Interviewer: A phenylalanine on one of the target's strands lies beneath several side chains of the starting binder. The target is a cyclase from Hyphomicrobiaceae: MDDTLTAEIGQVGTQFDGLGHTGIGNKYYNGIDINEAFGPTGMKKLGIEHVKPFFTKGVLVDMVAFKGKPMDGGQEITVADMEGALKKQGLSAGSIGKGDVVMFHTGWVRYWIKDNKTYNGAAPGIGIEAARWLAKKGVVIVGSDTWPLEVVPNPNPKMVFPVHQIMLTQNGVFIHENAATERLAAEKVYEFAYIFNPLAVKGGTGSPGNALAAY

The binder has 68 residues in three helices: HVEEAMREFARMMAQLSPPQAIEKLEFYLKSAEDFREKFADKREDMEEVYRKFKKLLEELLEEYKRRQ

The predicted pose of the binder on its target:
Amino acid sequence: MDDTLTAEIGQVGTQFDGLGHTGIGNKYYNGIDINEAFGPTGMKKLGIEHVKPFFTKGVLVDMVAFKGKPMDGGQEITVADMEGALKKQGLSAGSIGKGDVVMFHTGWVRYWIKDNKTYNGAAPGIGIEAARWLAKKGVVIVGSDTWPLEVVPNPNPKMVFPVHQIMLTQNGVFIHENAATERLAAEKVYEFAYIFNPLAVKGGTGSPGNALAAY
Amino acid sequence: HVEEAMREFARMMAQLSPPQAIEKLEFYLKSAEDFREKFADKREDMEEVYRKFKKLLEELLEEYKRRQ
């Protein structure tokens, strides 16, 4: 492959393992942006001096492989979709358990840089039922290669970001947005070590933490 | 790929004070055991990740305890 995107990914990929762009954008863990995580208010939610590290199992759900093409904005990932994708990957619903991290690969990153207006607009993602299902599994982090994780617009137009409320507010499940899932998907790495490595400098404006995939 | 993650992890731990690093490293060592148990069915690749990271964690922890 000989294009500009390959060169950019290669350069960034040599700096980051597996997840390439972990913590990308203004949100890096659990849907809480850097200002919320490392400012006075954000300290109450995560505690910058007390940010808890993670070293646990990560599971990739490759929606591109399951659907046969990248997903479009507004396409919901249902519980049936998750189960189908896991089955295609040689896994099952039982592969996801308490303390796990679940990452969705939707292909939405294809708009990143090239068409940021589209990237920041609608998005494919999970719906309410998938969010509740994941919370009941006891997962600690859910993420994707999209800016909101959840489907936008919601199929019910009266609902605004209900998945964030279910995950963060109701169940304390962190959200990892703008994740670089492309390398994991391309190499068919469906289970890996998910490691959160905080970079915060004590006593000042903190820097974002870094999430790593080891495989 | 695991070696790249290990290098990045070590680089980031070096930015912490010794007390902060020790606290996080002790937590990571405990979490690594939980990670290993999640692959109760043998996965040679994940066992290698565990062994390499455990060695790194133990080495870093010993180093930072010496510097404290």

How should we read the results?

Designer: That phenylalanine is the target's F55. Every structure and outcome here is a computed prediction, and real binding may differ. Substitutions are always in the binder, and each variant is compared with the reference, the best design so far.

Interviewer: Take E8R+K38F. E8, in helix 1, rests on the target's L212. K38, in helix 2, touches target K57, hydrogen-bonds to the K98 backbone and forms a salt bridge with D100.

Designer: The pair is predicted to weaken binding greatly, leaving no reliable placement. Phenylalanine cannot make lysine's polar bonds, but the charge reversal at position 8 could equally be responsible.

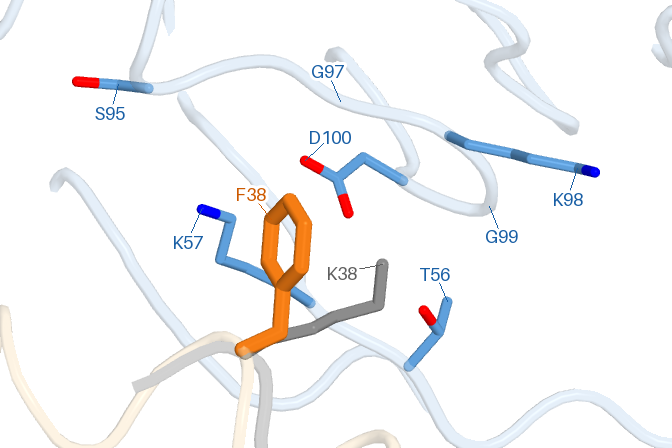
K38F overlaid on the earlier pose near K57, K98 and D100, with the old side chain gray, the new one orange and target residues blue. The close-ups each come from a single predicted structure, whose polar contacts are dashed; only those that persist from model to model count as bonds in the text.

Interviewer: What about H1Y+F9L? The terminal H1 hydrogen-bonds to target E187 and touches Y215, while F9 in helix 1 covers target I195.

Designer: They are expected to hurt badly, and the binder's position becomes uncertain. Leucine may cover I195 less fully, or tyrosine may fit poorly beside E187.

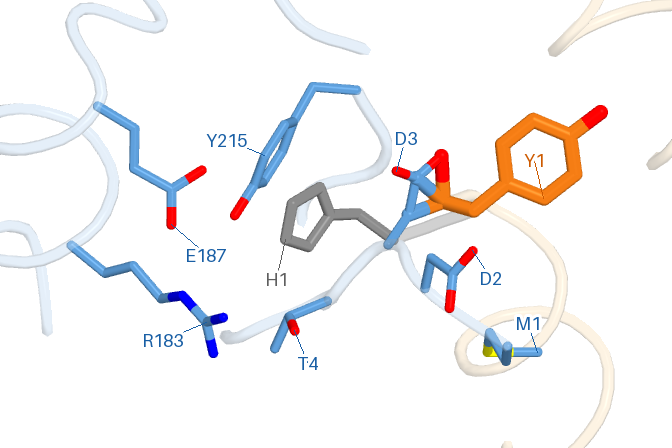
H1Y near target R183, E187 and Y215.

Interviewer: In F27K+K38M, F27 of helix 2 lies against target K52 and P53, and K38 is again the partner of target D100.

Designer: Binding is predicted to weaken sharply, with no dependable pose. Methionine cannot form the salt bridge, and a lysine at 27 might be repelled by target K52.

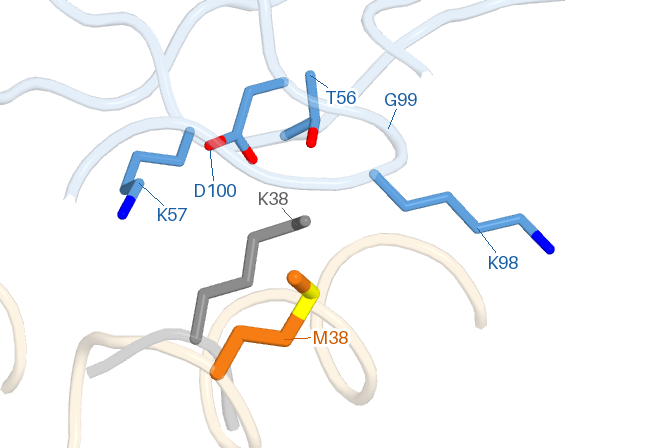
K38M overlaid on the earlier pose near target K57, K98 and D100.

Interviewer: E4D+F9Y alters helix 1, where E4 grazes target R183 and F9 meets I195.

Designer: This is expected to hurt severely, and no clear docking emerges. The added hydroxyl may be unwelcome against nonpolar I195, though the shorter acid could also matter.

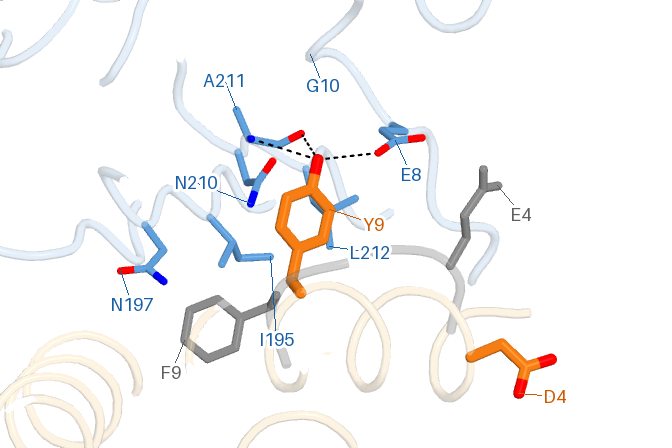
F9Y and E4D, with target I195, N197 and L212.

Interviewer: And Q15I+V49S? Q15 in helix 1 brushes target L199, and V49 in helix 3 sits against target A214 and Y215.

Designer: The prediction is much weaker binding, without a settled pose. Serine plausibly gives up valine's nonpolar fit, but its effect cannot be separated from the isoleucine's.

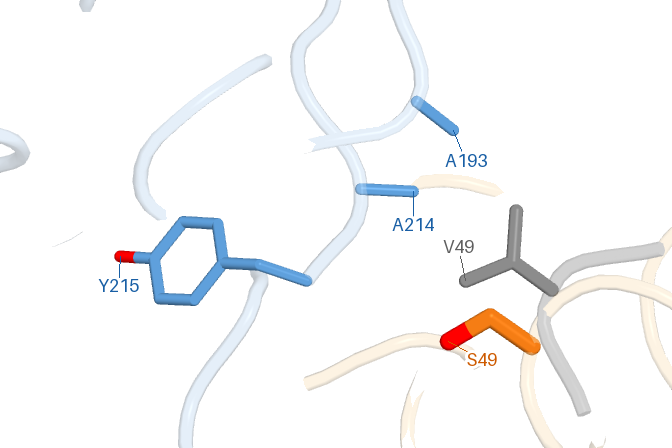
V49S beside target A193, A214 and Y215.

Interviewer: A32T+L57N involves two neighbors of target F55: A32 touches it from helix 2, and L57 only just reaches it from helix 3.

Designer: Predicted binding is essentially unchanged, so the reference stays. T32 still meets F55, while N57 makes no lasting contact. Binder K24 gains target N197, but binder F35, F39 and V49 lose target K57, E191 and Y215, respectively. Position 32 apparently has room for threonine.

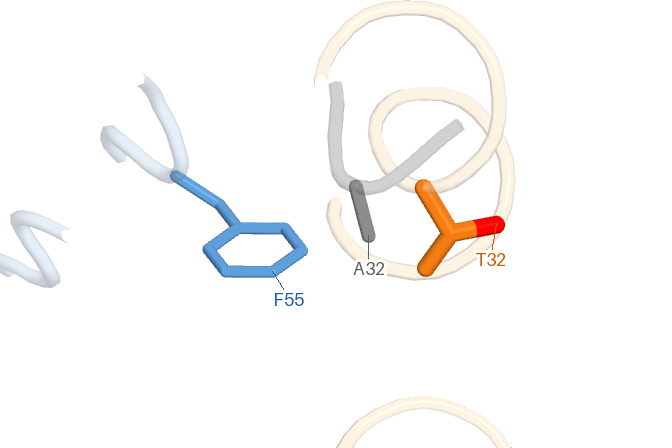
A32T beside target F55.

Interviewer: Consider M13L+F35L. M13 in helix 1 skims target N197, and F35 in helix 2 spans target F55, T56, K57 and A193.

Designer: A large weakening is predicted, with no trustworthy placement. Leucine probably cannot cover the ring's broad footprint, although M13L may contribute.

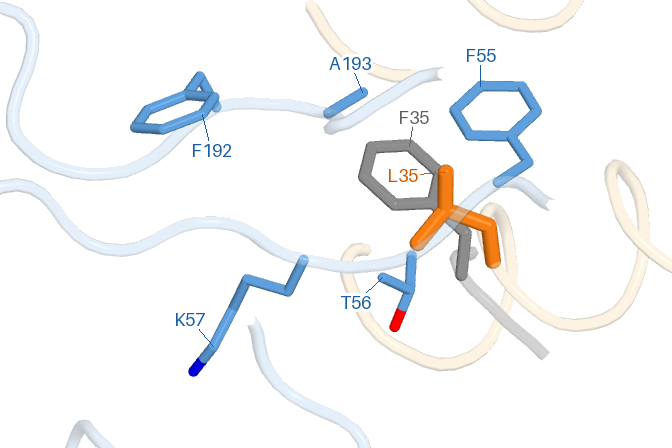
F35L near target F55, T56, K57 and A193.

Interviewer: What happens with F39L+M46W? F39 in helix 2 leans on target K57 and E191, and M46 in helix 3 on target F192 and Y215.

Designer: Together they are expected to hurt greatly, and the pose is unresolved. Tryptophan may be too bulky for methionine's space, or leucine too small to replace the ring.

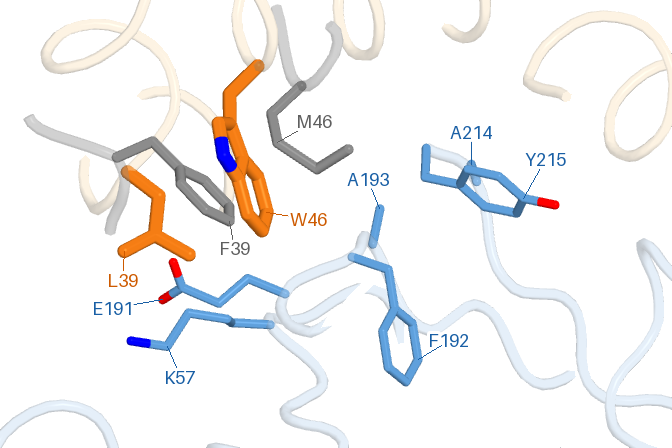
M46W and F39L near target K57, E191, F192 and Y215.

Interviewer: In S31A+L57M, S31 of helix 2 contacts target F55, and L57 lies at that ring's margin.

Designer: This variant is predicted to strengthen binding and becomes the reference. Both new residues touch F55 only lightly, and binder E4 gains a salt bridge with target R183. The local contacts explain little, though alanine favors helices and may suit an aromatic neighbor better than serine.

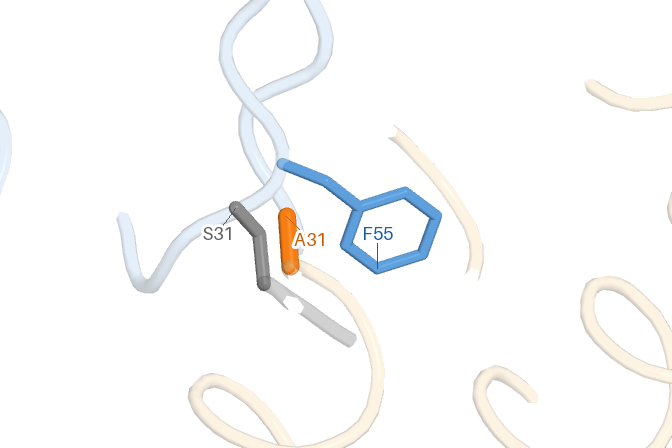
S31A beside target F55.

Interviewer: How about Q20K+M46F? Q20 in helix 2 has no regular partner, while M46 adjoins target F192 and Y215.

Designer: Expect it to hurt considerably, with no credible pose. Since Q20 is off the interface, the rigid ring at 46 is the likelier cause.

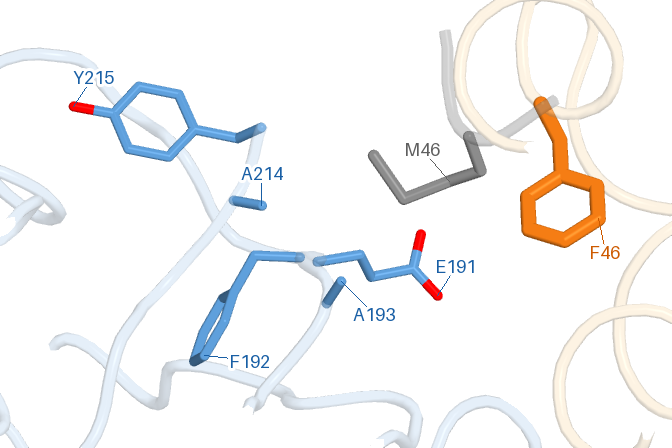
M46F overlaid on the earlier pose near target F192, A193 and Y215.

Interviewer: Q20M+F53I changes that same free glutamine along with F53, which reaches from helix 3 to target F55, I195 and A214.

Designer: Binding is predicted to weaken greatly. M20 stays off the target, and I53 retains only F55. Binder M57 settles against F55, while K38 loses target K57. Isoleucine seems too short to bridge the patch as phenylalanine does.

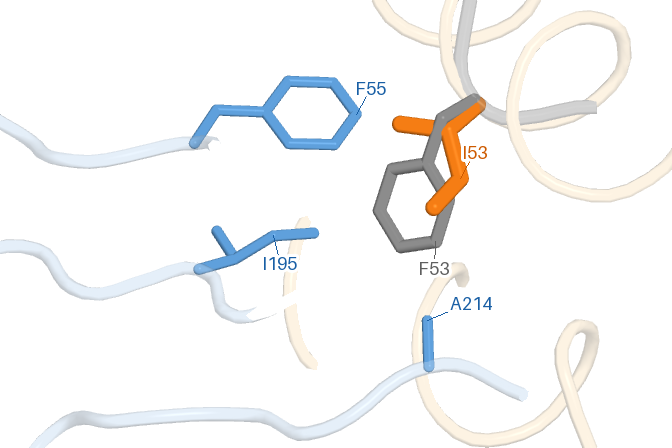
F53I with target F55, I195 and A214.

Interviewer: And F27M+F53I, where the original rings touch target K52 and P53, and target F55, I195 and A214, respectively?

Designer: That is expected to hurt as well, though less drastically. M27 keeps both partners, and I53 holds F55 and I195 but misses A214. Binder F28's position, still a tyrosine here, gains target N197, M57 meets F55, and K38 trades target K57 for a hydrogen bond to T56. Reduced coverage at 53 is again a plausible cause.

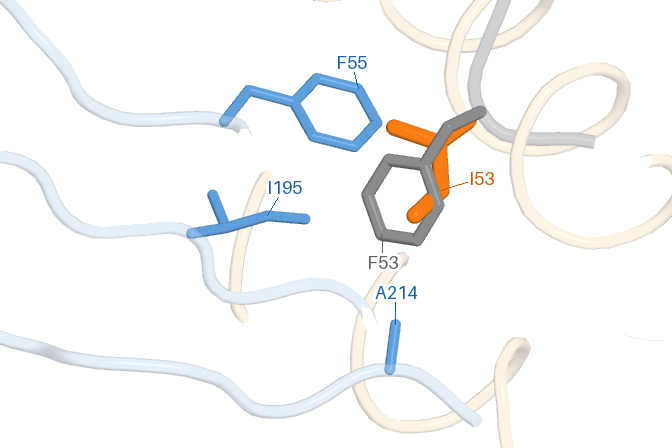
F53I, from the variant with F27M, near target F55, I195 and A214.

Interviewer: S17K+F53R pairs a loop serine that has no steady partner with the same ring over target F55, I195 and A214.

Designer: The model predicts far weaker binding and cannot place the binder reliably. Burying arginine's charge on that nonpolar patch is probably costly.

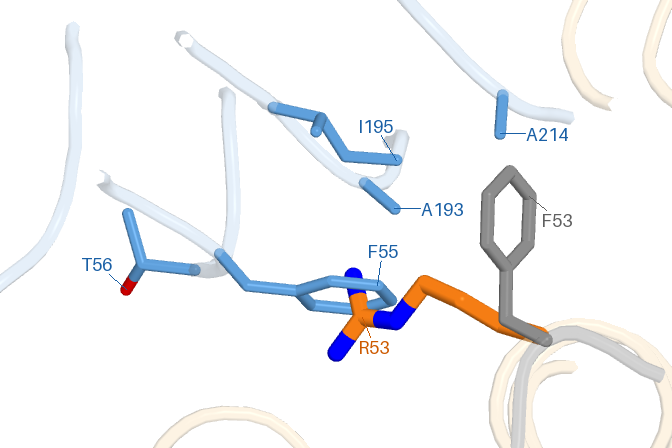
F53R overlaid on the earlier pose near target F55, I195 and A214.

Interviewer: What of M46Y+F53V? Both are in helix 3, M46 against target F192 and Y215, and F53 against target F55, I195 and A214.

Designer: They are expected to hurt heavily, with no convincing docking. Tyrosine may crowd one site while valine underfills the other.

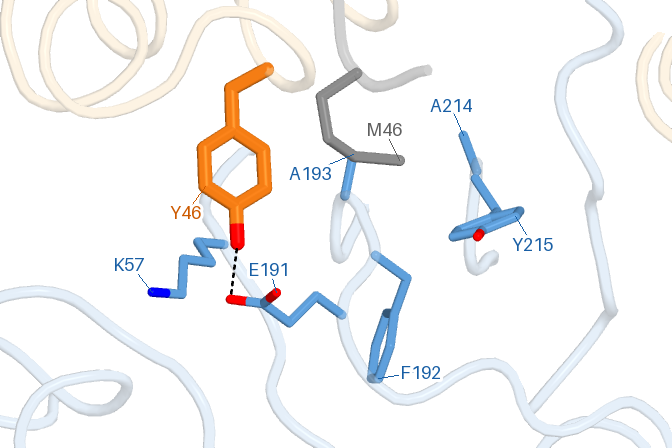
M46Y near target F192, A193, A214 and Y215.

Interviewer: K24T+Y28F falls in helix 2. K24 touches and hydrogen-bonds to target N197. Y28 contacts target P53, F55 and I195 and hydrogen-bonds to the F196 backbone.

Designer: The pair is expected to help and is carried into the reference. Both hydrogen bonds go, but T24 still touches N197, and F28 keeps the old nonpolar partners while also lying against F54, F196 and N197. Binder A31 closes on F55, and M12 loses N197. Without its hydroxyl the ring may seat more snugly, although T24 could share the credit.

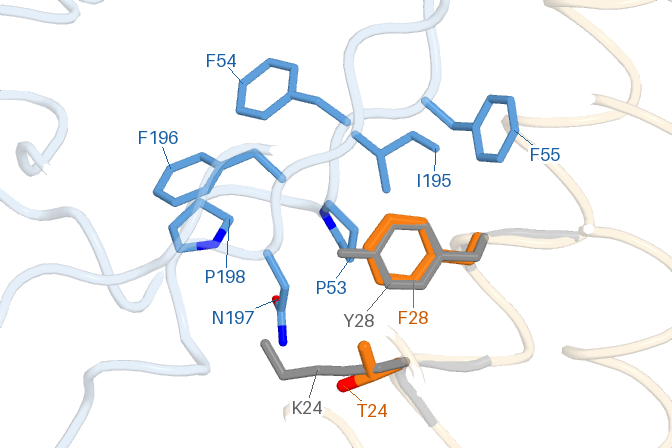
Y28F and K24T near target P53, F55, I195, F196 and N197.

Interviewer: Then F27Q+M46Q, with F27 on target K52 and P53, and M46 on target F192 and Y215?

Designer: Binding is predicted to strengthen, making this the reference. Q27 keeps only P53, and binder T24 leaves N197. Q46 gives up Y215 but keeps F192 and hydrogen-bonds to the backbone of target A193 and A214. Glutamine is slender like methionine, and its amide can satisfy backbone groups, which may explain the gain. Neither substitution appears alone, however.

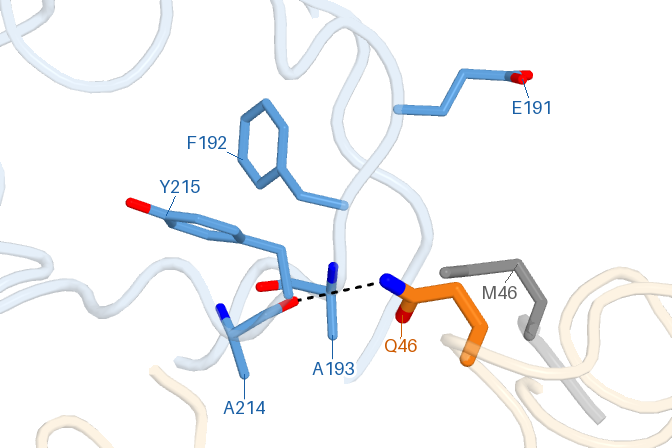
M46Q near target F192, A193 and A214.

Interviewer: E48K+K65E reverses two charges in helix 3, neither in steady contact with the target.

Designer: No real change in binding is predicted, and the reference stands. Both positions remain off the interface, which probably explains it. Elsewhere, binder E8 comes close to the target's own E8, a like charge.

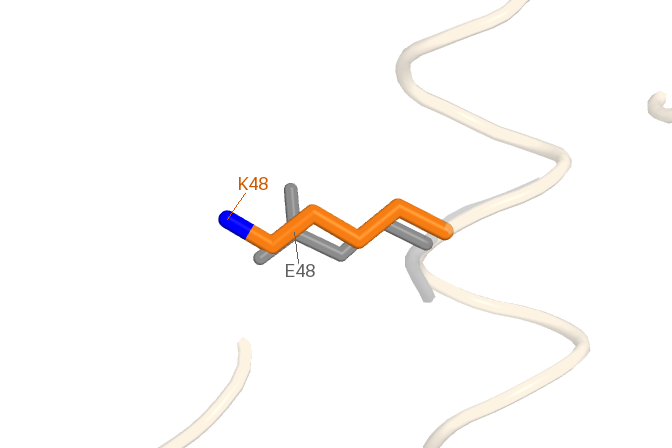
E48K, with no target residue close enough to be drawn.

Interviewer: And E62A+R67M, also in helix 3 and without target partners?

Designer: It is expected to hurt, so it is not kept. Neither new residue reaches the target, and the contacts do not explain the loss.

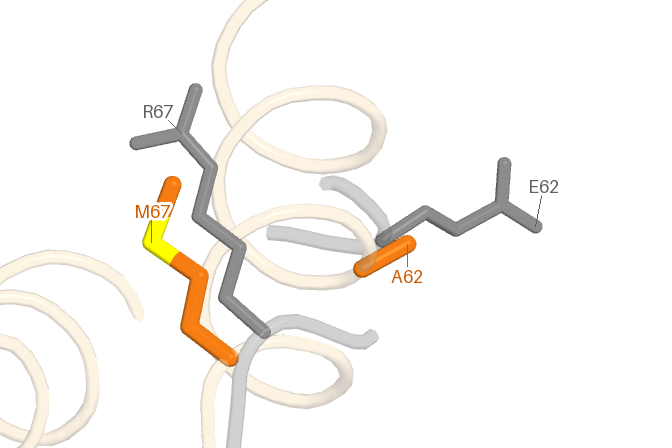
E62A and R67M, with no target residue close enough to be drawn.

Interviewer: Which design is best overall?

Designer: The one carrying K24T+F27Q+Y28F+S31A+M46Q+L57M, which is predicted to bind far more strongly than the start, with a confidently modelled interface: HVEEAMREFARMMAQLSPPQAIETLEQFLKAAEDFREKFADKREDQEEVYRKFKKLMEELLEEYKRRQ

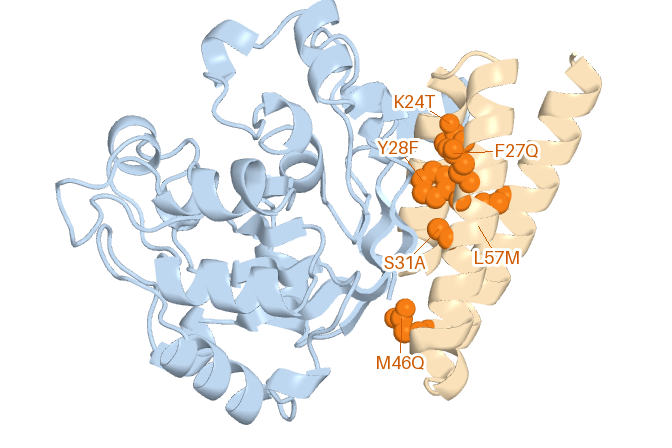
The final complex, with the target pale blue, the binder pale orange and side chains that differ from the start as orange spheres.

Interviewer: What does this target want from a binder?

Designer: The predictions favor broad nonpolar cover over target F55 and I195, supplied by phenylalanines at binder positions 9, 28, 35 and 53. Small residues at 31 and 32 and methionine at 57 surround F55, while valine at 49 meets target A214 and Y215. Beside the target's A193 and A214 backbone, they favor a slim hydrogen-bonding glutamine at 46. At the rim, binder F39 lies against target K57 and E191, and binder E4 and R43 pair with target R183 and E187's neighbor along the chain, E191.

Because every variant has paired substitutions, individual roles remain inferences. Still, the predictions argue against aromatic rings at 46, smaller or charged residues at 53, replacing F9, F35, F39 or K38 as tried here, and serine at 49. Even removing charges away from the interface can carry a predicted cost.